# A minibinder against a helical face of bacterial nitric oxide synthase

A phenylalanine ring stood out from a helix in the middle of this site on bacterial nitric oxide synthase, and a 68-residue minibinder laid two of its helices around it. Every structure and binding outcome described here was predicted by computation, and none was measured.

Target sequence: MKRVLIAYFSRTGMTEQMAEFIAEGVRLSGNAVDLKKISTIKSEKDLEGYDGYIFGCPTYHKNMTENFKTFLFMAEKAGLKGKAGGAFGSSTHSGEAPGVIFDTMEFVFSMKMTSLGPFDLREKMVDTDEGSKACQDYGRTLGDMLG

Starting binder sequence: MKERILRIMEIAYDFMIPYLDGHPELKKKMEEKYDRILKNPESVSDEEIIDFLREFAKEIFEVIEANQ

The two are predicted to dock like this:
Amino acid sequence: MKRVLIAYFSRTGMTEQMAEFIAEGVRLSGNAVDLKKISTIKSEKDLEGYDGYIFGCPTYHKNMTENFKTFLFMAEKAGLKGKAGGAFGSSTHSGEAPGVIFDTMEFVFSMKMTSLGPFDLREKMVDTDEGSKACQDYGRTLGDMLG
Amino acid sequence: MKERILRIMEIAYDFMIPYLDGHPELKKKMEEKYDRILKNPESVSDEEIIDFLREFAKEIFEVIEANQ
Repeated sequence: MKRVLIAYFSRTGMTEQMAEFIAEGVRLSGNAVDLKKISTIKSEKDLEGYDGYIFGCPTYHKNMTENFKTFLFMAEKAGLKGKAGGAFGSSTHSGEAPGVIFDTMEFVFSMKMTSLGPFDLREKMVDTDEGSKACQDYGRTLGDMLG
Repeated sequence: MKERILRIMEIAYDFMIPYLDGHPELKKKMEEKYDRILKNPESVSDEEIIDFLREFAKEIFEVIEANQ
């Protein structure tokens, strides 16, 4: 049994709902999962001790939120090289935040990224059976990397 | 790949460079490295760009922590 951290920001609750379903997917892979809002993560030390990390942020203005950018600067200090990584978020339009987060985790943090790539889901899909299954599949696939 | 790394660099730089306003020598150092990369990104390796991002992130977060 390995441990996964899902760290996220959510303004309207849609990205938070994704995080909950992704967590179920991680549990379905036979792994433990902690869900944390980034507001509760005070230092890079709070990121230590996990085998996999899934970061979630909604897209506003074609980018991640400012507080999530600050979170990523802190996360660089946590020594995430080689850990399993994934990124997700909800969107109403273009959904760019997961892609930028995913690329940061891969290229800057040197993490081992999920084969599913970044995961953007339209807000209208979050509350559907298809959307919840997609979230669970995302979490399960990352958890399966931990073997 | 270089285009995606440059996008990360631009996002990080534009957001965080004002945090160095109170640290003029460090700010100038970071501005010079950033400007050199943008002037001719093909002459700069992907690894050098990533190393700049790691250095910039470290310096910025240390400034943020010191102000708390």

That ring was the target's F73, covered at the start by binder residues A12 and M16 from helix 1 and F56 and A57 from helix 3. To one side, the target offered a polar patch of E66, K69 and T70. A second target helix carried V100, D103, F107 and V108. Each trial made one replacement in the best design so far, the incumbent, and was judged against it.

## Helix 3 beside the target's F107 and V108

The first trial, R54N, gave a variant predicted to bind far worse than the starting design. The arginine had lain against the target's E76 and hydrogen-bonded to S110 and the backbone of V108. With asparagine, the binder could not be placed reliably. The short, neutral amide presumably lacked the reach or the charge for this position.

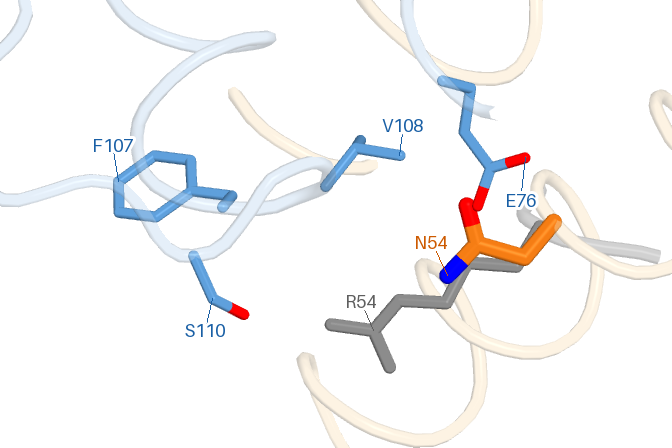
R54N laid onto the incumbent's pose, with the old side chain in gray, the new one in orange, and target residues E76, F107, V108 and S110 in blue. Here and below, any dashes link polar atoms that lie close in one sampled model; the text follows the consensus of the predictions, so the two can differ.

In the model, I50Y appeared to leave the binder much poorer at binding. The isoleucine, a turn earlier on helix 3, had rested on the target's F107. Aromatic rings often pair well, but no convincing complex emerged here, perhaps because tyrosine was too bulky for the space.

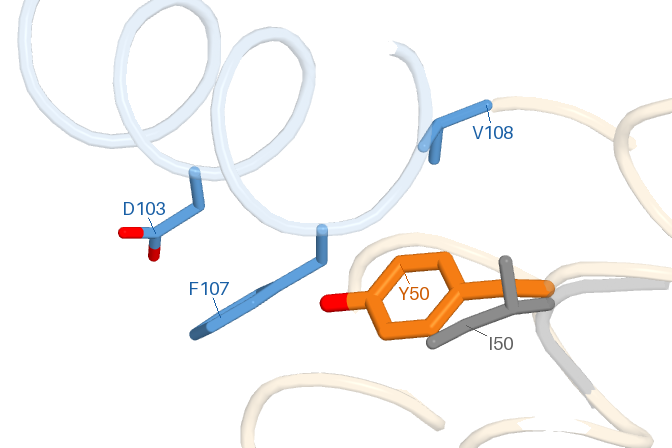
I50Y laid onto the incumbent's pose, near target residues D103, F107 and V108.

## Helix 1 between the central ring and the polar patch

With M16R in place, predicted binding was far weaker than for the incumbent. Methionine had given the target's F73 a flexible, nonpolar neighbour, and the variant had no dependable pose. The likely cost was bringing a strongly hydrated, charged group to a hydrophobic surface.

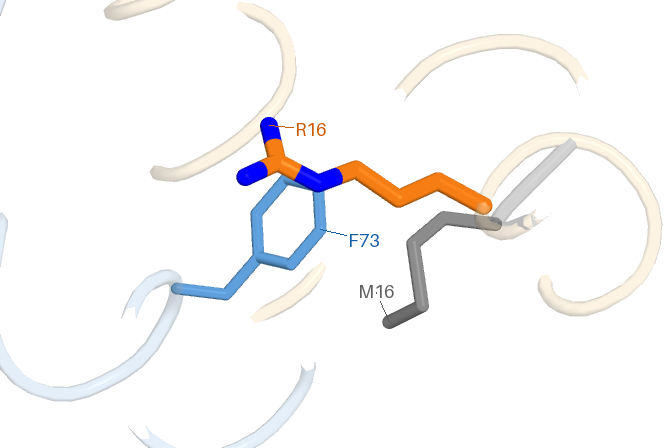
M16R superimposed on the incumbent's pose, beside target residue F73.

The F15A variant was predicted to bind worse. The phenylalanine had leaned on the target's E66 and K69, whose side chains offer nonpolar stems beneath their charged tips. A methyl group probably covered too little of that surface, although the variant's placement was too uncertain to confirm it.

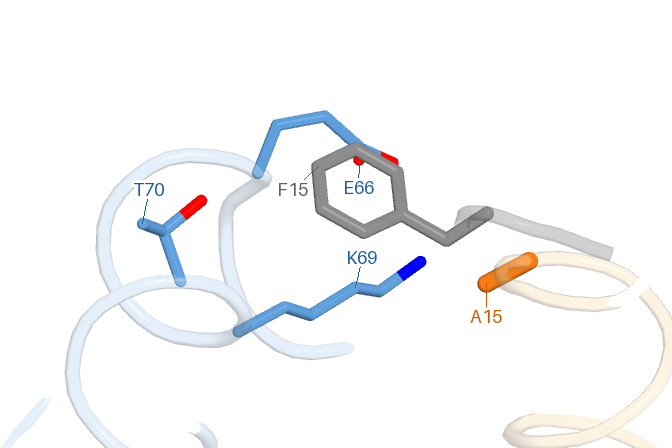
F15A with target residues E66, K69 and T70.

## The polar edges of the site

R54K appeared to leave modelled binding about where it had been, and arginine stayed. Lysine lay against the target's V108 without the arginine's hydrogen bonds or its contact with E76. Elsewhere, binder R4 gained packing against target D103, and binder I11 against target N63. Set beside asparagine, this suggested that a long, positive side chain mattered more than those particular hydrogen bonds.

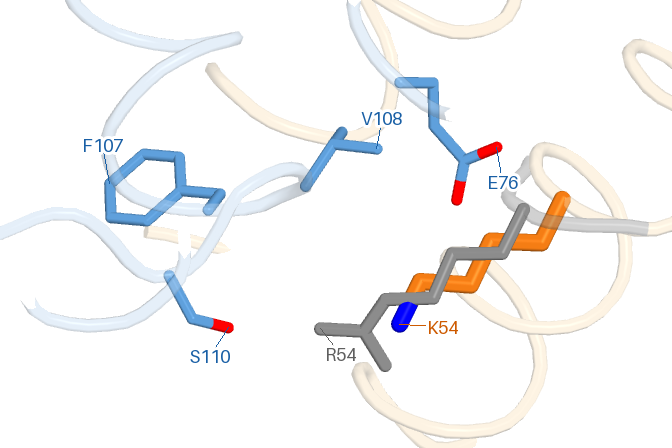
R54K with target residues E76, F107, V108 and S110.

With F15H in place, computed binding was stronger, and this variant became the incumbent. Histidine kept the packing against the target's E66 and K69 while adding hydrogen bonds to T70 and to both the side chain and backbone of E66. A ring with polar nitrogens seemed to suit this patch better than a hydrocarbon ring. The gain came despite the loss of a salt bridge between binder E65 and target K77.

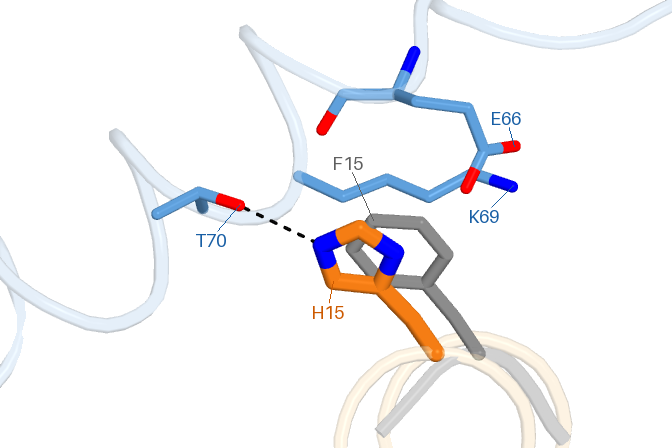
F15H with target residues E66, K69 and T70.

## Along the target helix from V100 to V108

The I11Q variant was expected to bind less well than the new incumbent. Isoleucine had nestled among the target's N63, K69 and V100, whereas glutamine only grazed them. Binder R54 regained its contact with target E76, but that apparently did not make up for the loosened nonpolar packing.

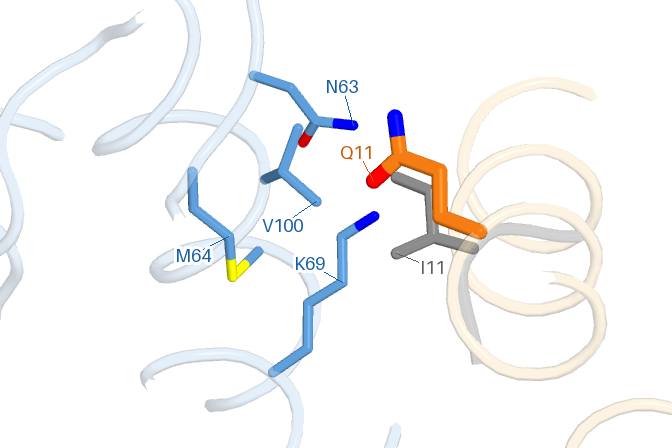
I11Q with target residues N63, M64, K69 and V100.

In the model, R54E left the binder far worse at binding. The incumbent's arginine had hydrogen-bonded to the target's S110 and V108 backbone, and the glutamate variant found no trustworthy pose. Repulsion from the target's nearby E76 was a plausible cause. Taken with asparagine and lysine, the result pointed to a need for both length and positive charge.

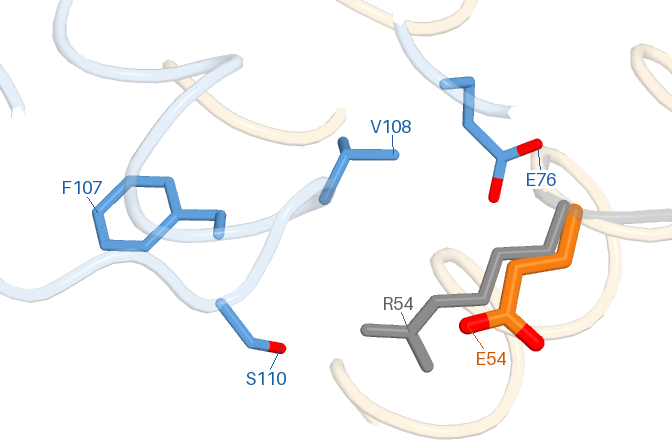
R54E laid onto the incumbent's pose, near target residues E76, F107, V108 and S110.

With I11V in place, predicted binding was weaker than for the incumbent. Valine still met the target's K69 but gave up N63 and V100. It is branched and nonpolar like isoleucine, so being one carbon shorter probably left it unable to span the gap.

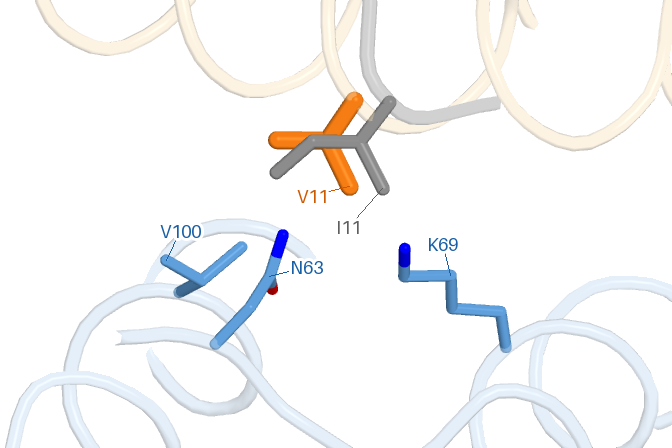
I11V with target residues N63, K69 and V100.

The R7I variant was computed to bind far worse. This helix 1 arginine had only brushed the target's K62, yet without it the binder had no well-defined position on the target. The contacts did not explain so large a loss.

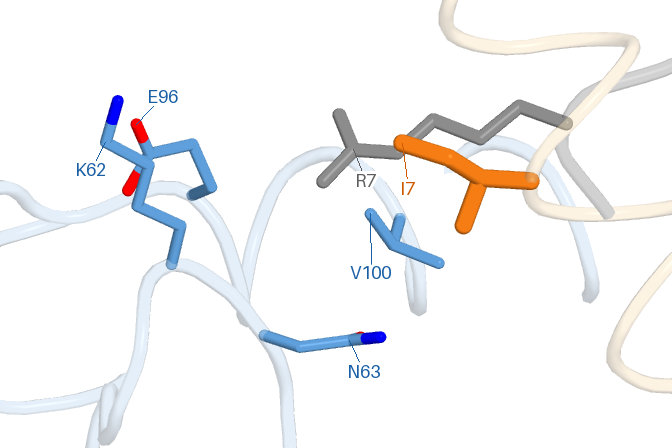
R7I with target residues K62, N63, E96 and V100.

I8V appeared to weaken binding in the model. Valine kept the isoleucine's contact with the target's D103 and added T104, while binder L53 and R54 settled against target V108. Those gains gave no account of the decline, and showed that touching more residues need not mean a better fit.

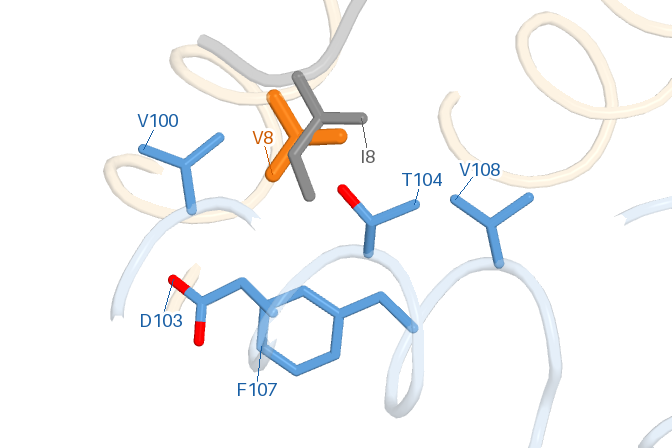
I8V with target residues V100, D103, T104, F107 and V108.

## The central ring and its flanks

With I60V in place, predicted binding was far stronger, and the variant took over as incumbent. The helix 3 isoleucine had pressed on the target's F73, while valine made no lasting contact with the target. Binder A57 also drew away from that ring, but binder I8 and I11 now reached it, and I8 met target T104 as well. Trimming helix 3 may have let helix 1 seat more closely.

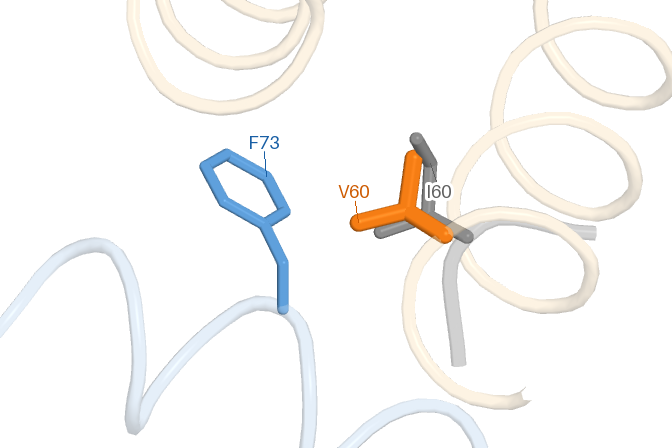
I60V beside target residue F73.

The R4E variant was predicted to bind much worse than this incumbent. Near the start of helix 1, arginine had lain across the target's D103 and F107 and formed a salt bridge with D103. The variant yielded no reliable complex, most likely because glutamate turned that attraction into repulsion.

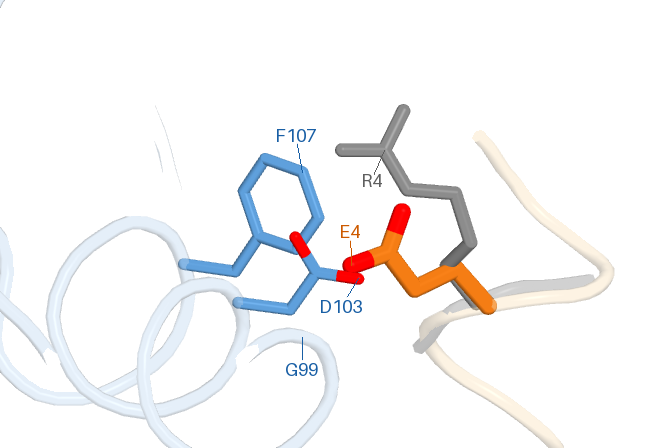
R4E superimposed on the incumbent's pose, near target residues G99, D103 and F107.

In the model, A12I left the binder far less able to bind. Both side chains touched the target's F73, but with isoleucine there, binder I8 and I11 lost the ring while A57 and V60 picked it up. Binder R4 also lost its packing on target D103. This largely reversed the rearrangement seen with I60V, as though the added bulk had propped helix 1 away.

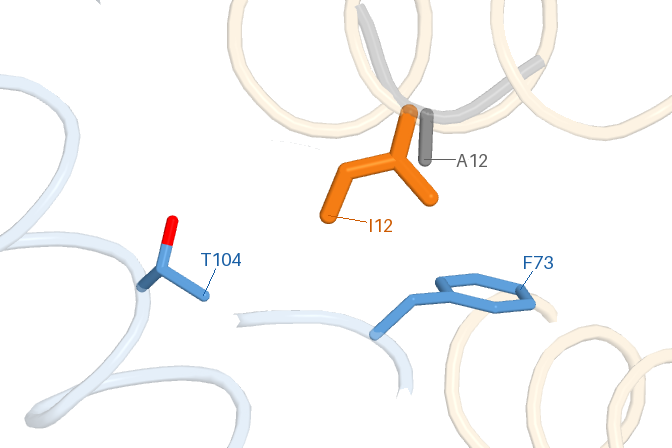
A12I with target residues F73 and T104.

With H15D in place, computed binding was far weaker than for the incumbent. Aspartate lay against the target's K69, formed a salt bridge with it and hydrogen-bonded to N63, but the histidine's hydrogen bonds to E66 and T70 were gone. Binder I8 lost target F73 and T104, while binder F56, A57 and V60 moved onto F73. The salt bridge seemed poor compensation for the lost ring, especially with a negative charge now near the target's E66.

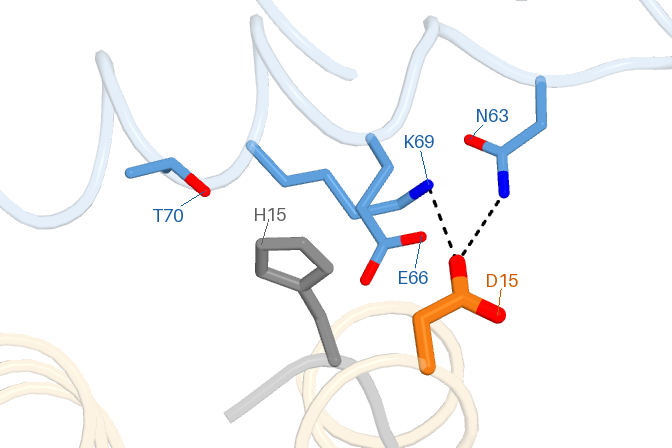
H15D with target residues N63, E66, K69 and T70.

The A57L variant was predicted to bind better and was carried forward. Alanine had scarcely reached the target's F73, whereas leucine lay against both F73 and E76. Binder I8 and L53 gained target V108, although I8 and M16 lost target F73 and binder F61 lost target T70. Leucine probably filled room left between helix 3 and the central ring.

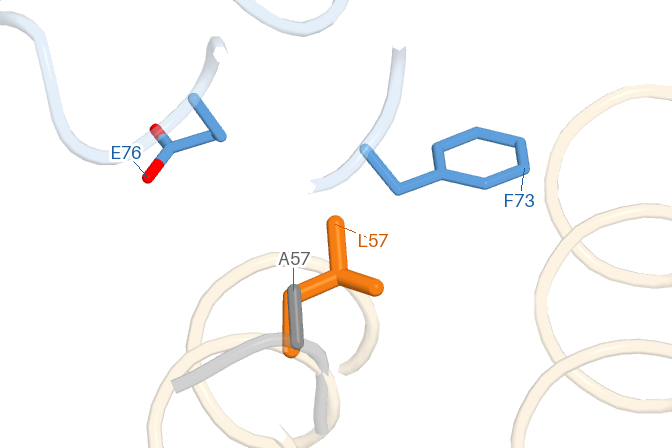
A57L with target residues F73 and E76.

I11M appeared, in the model, to leave the binder worse at binding. Methionine kept the isoleucine's contacts with the target's K69, F73 and V100 and extended to M64, so the contacts alone did not explain the loss. Considered with glutamine and valine, it suggested a preference for isoleucine's combination of nonpolar bulk and limited flexibility.

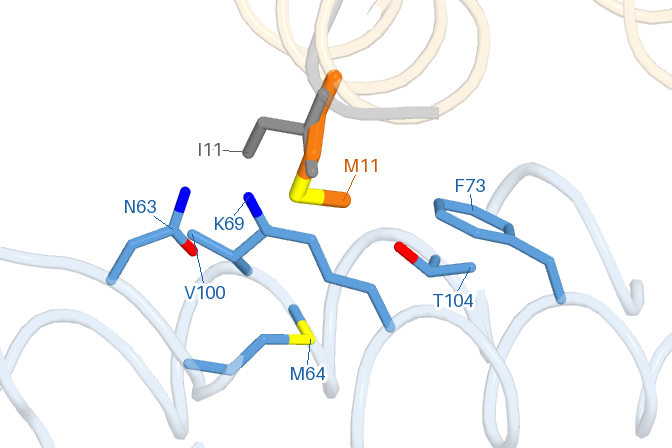
I11M with target residues N63, M64, K69, F73, V100 and T104.

## The whole interface

The best design carried F15H, I60V and A57L. It was predicted to bind far better than the start, and its interface was modelled with confidence.

Final binder sequence: MKERILRIMEIAYDHMIPYLDGHPELKKKMEEKYDRILKNPESVSDEEIIDFLREFLKEVFEVIEANQ

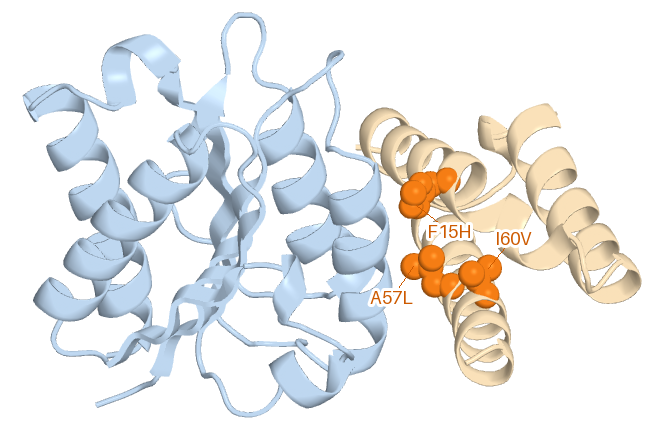
The final complex, with the target in pale blue, the binder in pale orange, and the side chains from F15H, A57L and I60V as orange spheres.

The predictions favored carefully sized nonpolar side chains around the target's F73. On the binder, that meant alanine at 12, leucine at 57 and valine at 60, with isoleucines at 8 and 11 reaching the neighbouring target helix. Extra bulk helped at 57 but hurt at 12, and trimming helped at 60 but hurt at 8 and 11. Binder M1, I5 and I50 covered the target's F107, and binder F61 lay across target F73, M74 and K77, though of these binder positions only 50 was tested.

At the edges, the predictions favored binder histidine at 15 to pack and hydrogen-bond at the target's polar patch, arginine at 4 opposite target D103, and arginine or lysine at 54 near target E76 and V108. They also favored keeping binder R7 and M16, even though neither made a steady contact in the final complex. They argued against acidic side chains at binder positions 4, 15 and 54, against alanine at 15 or asparagine at 54, and against tyrosine at 50 or arginine at 16.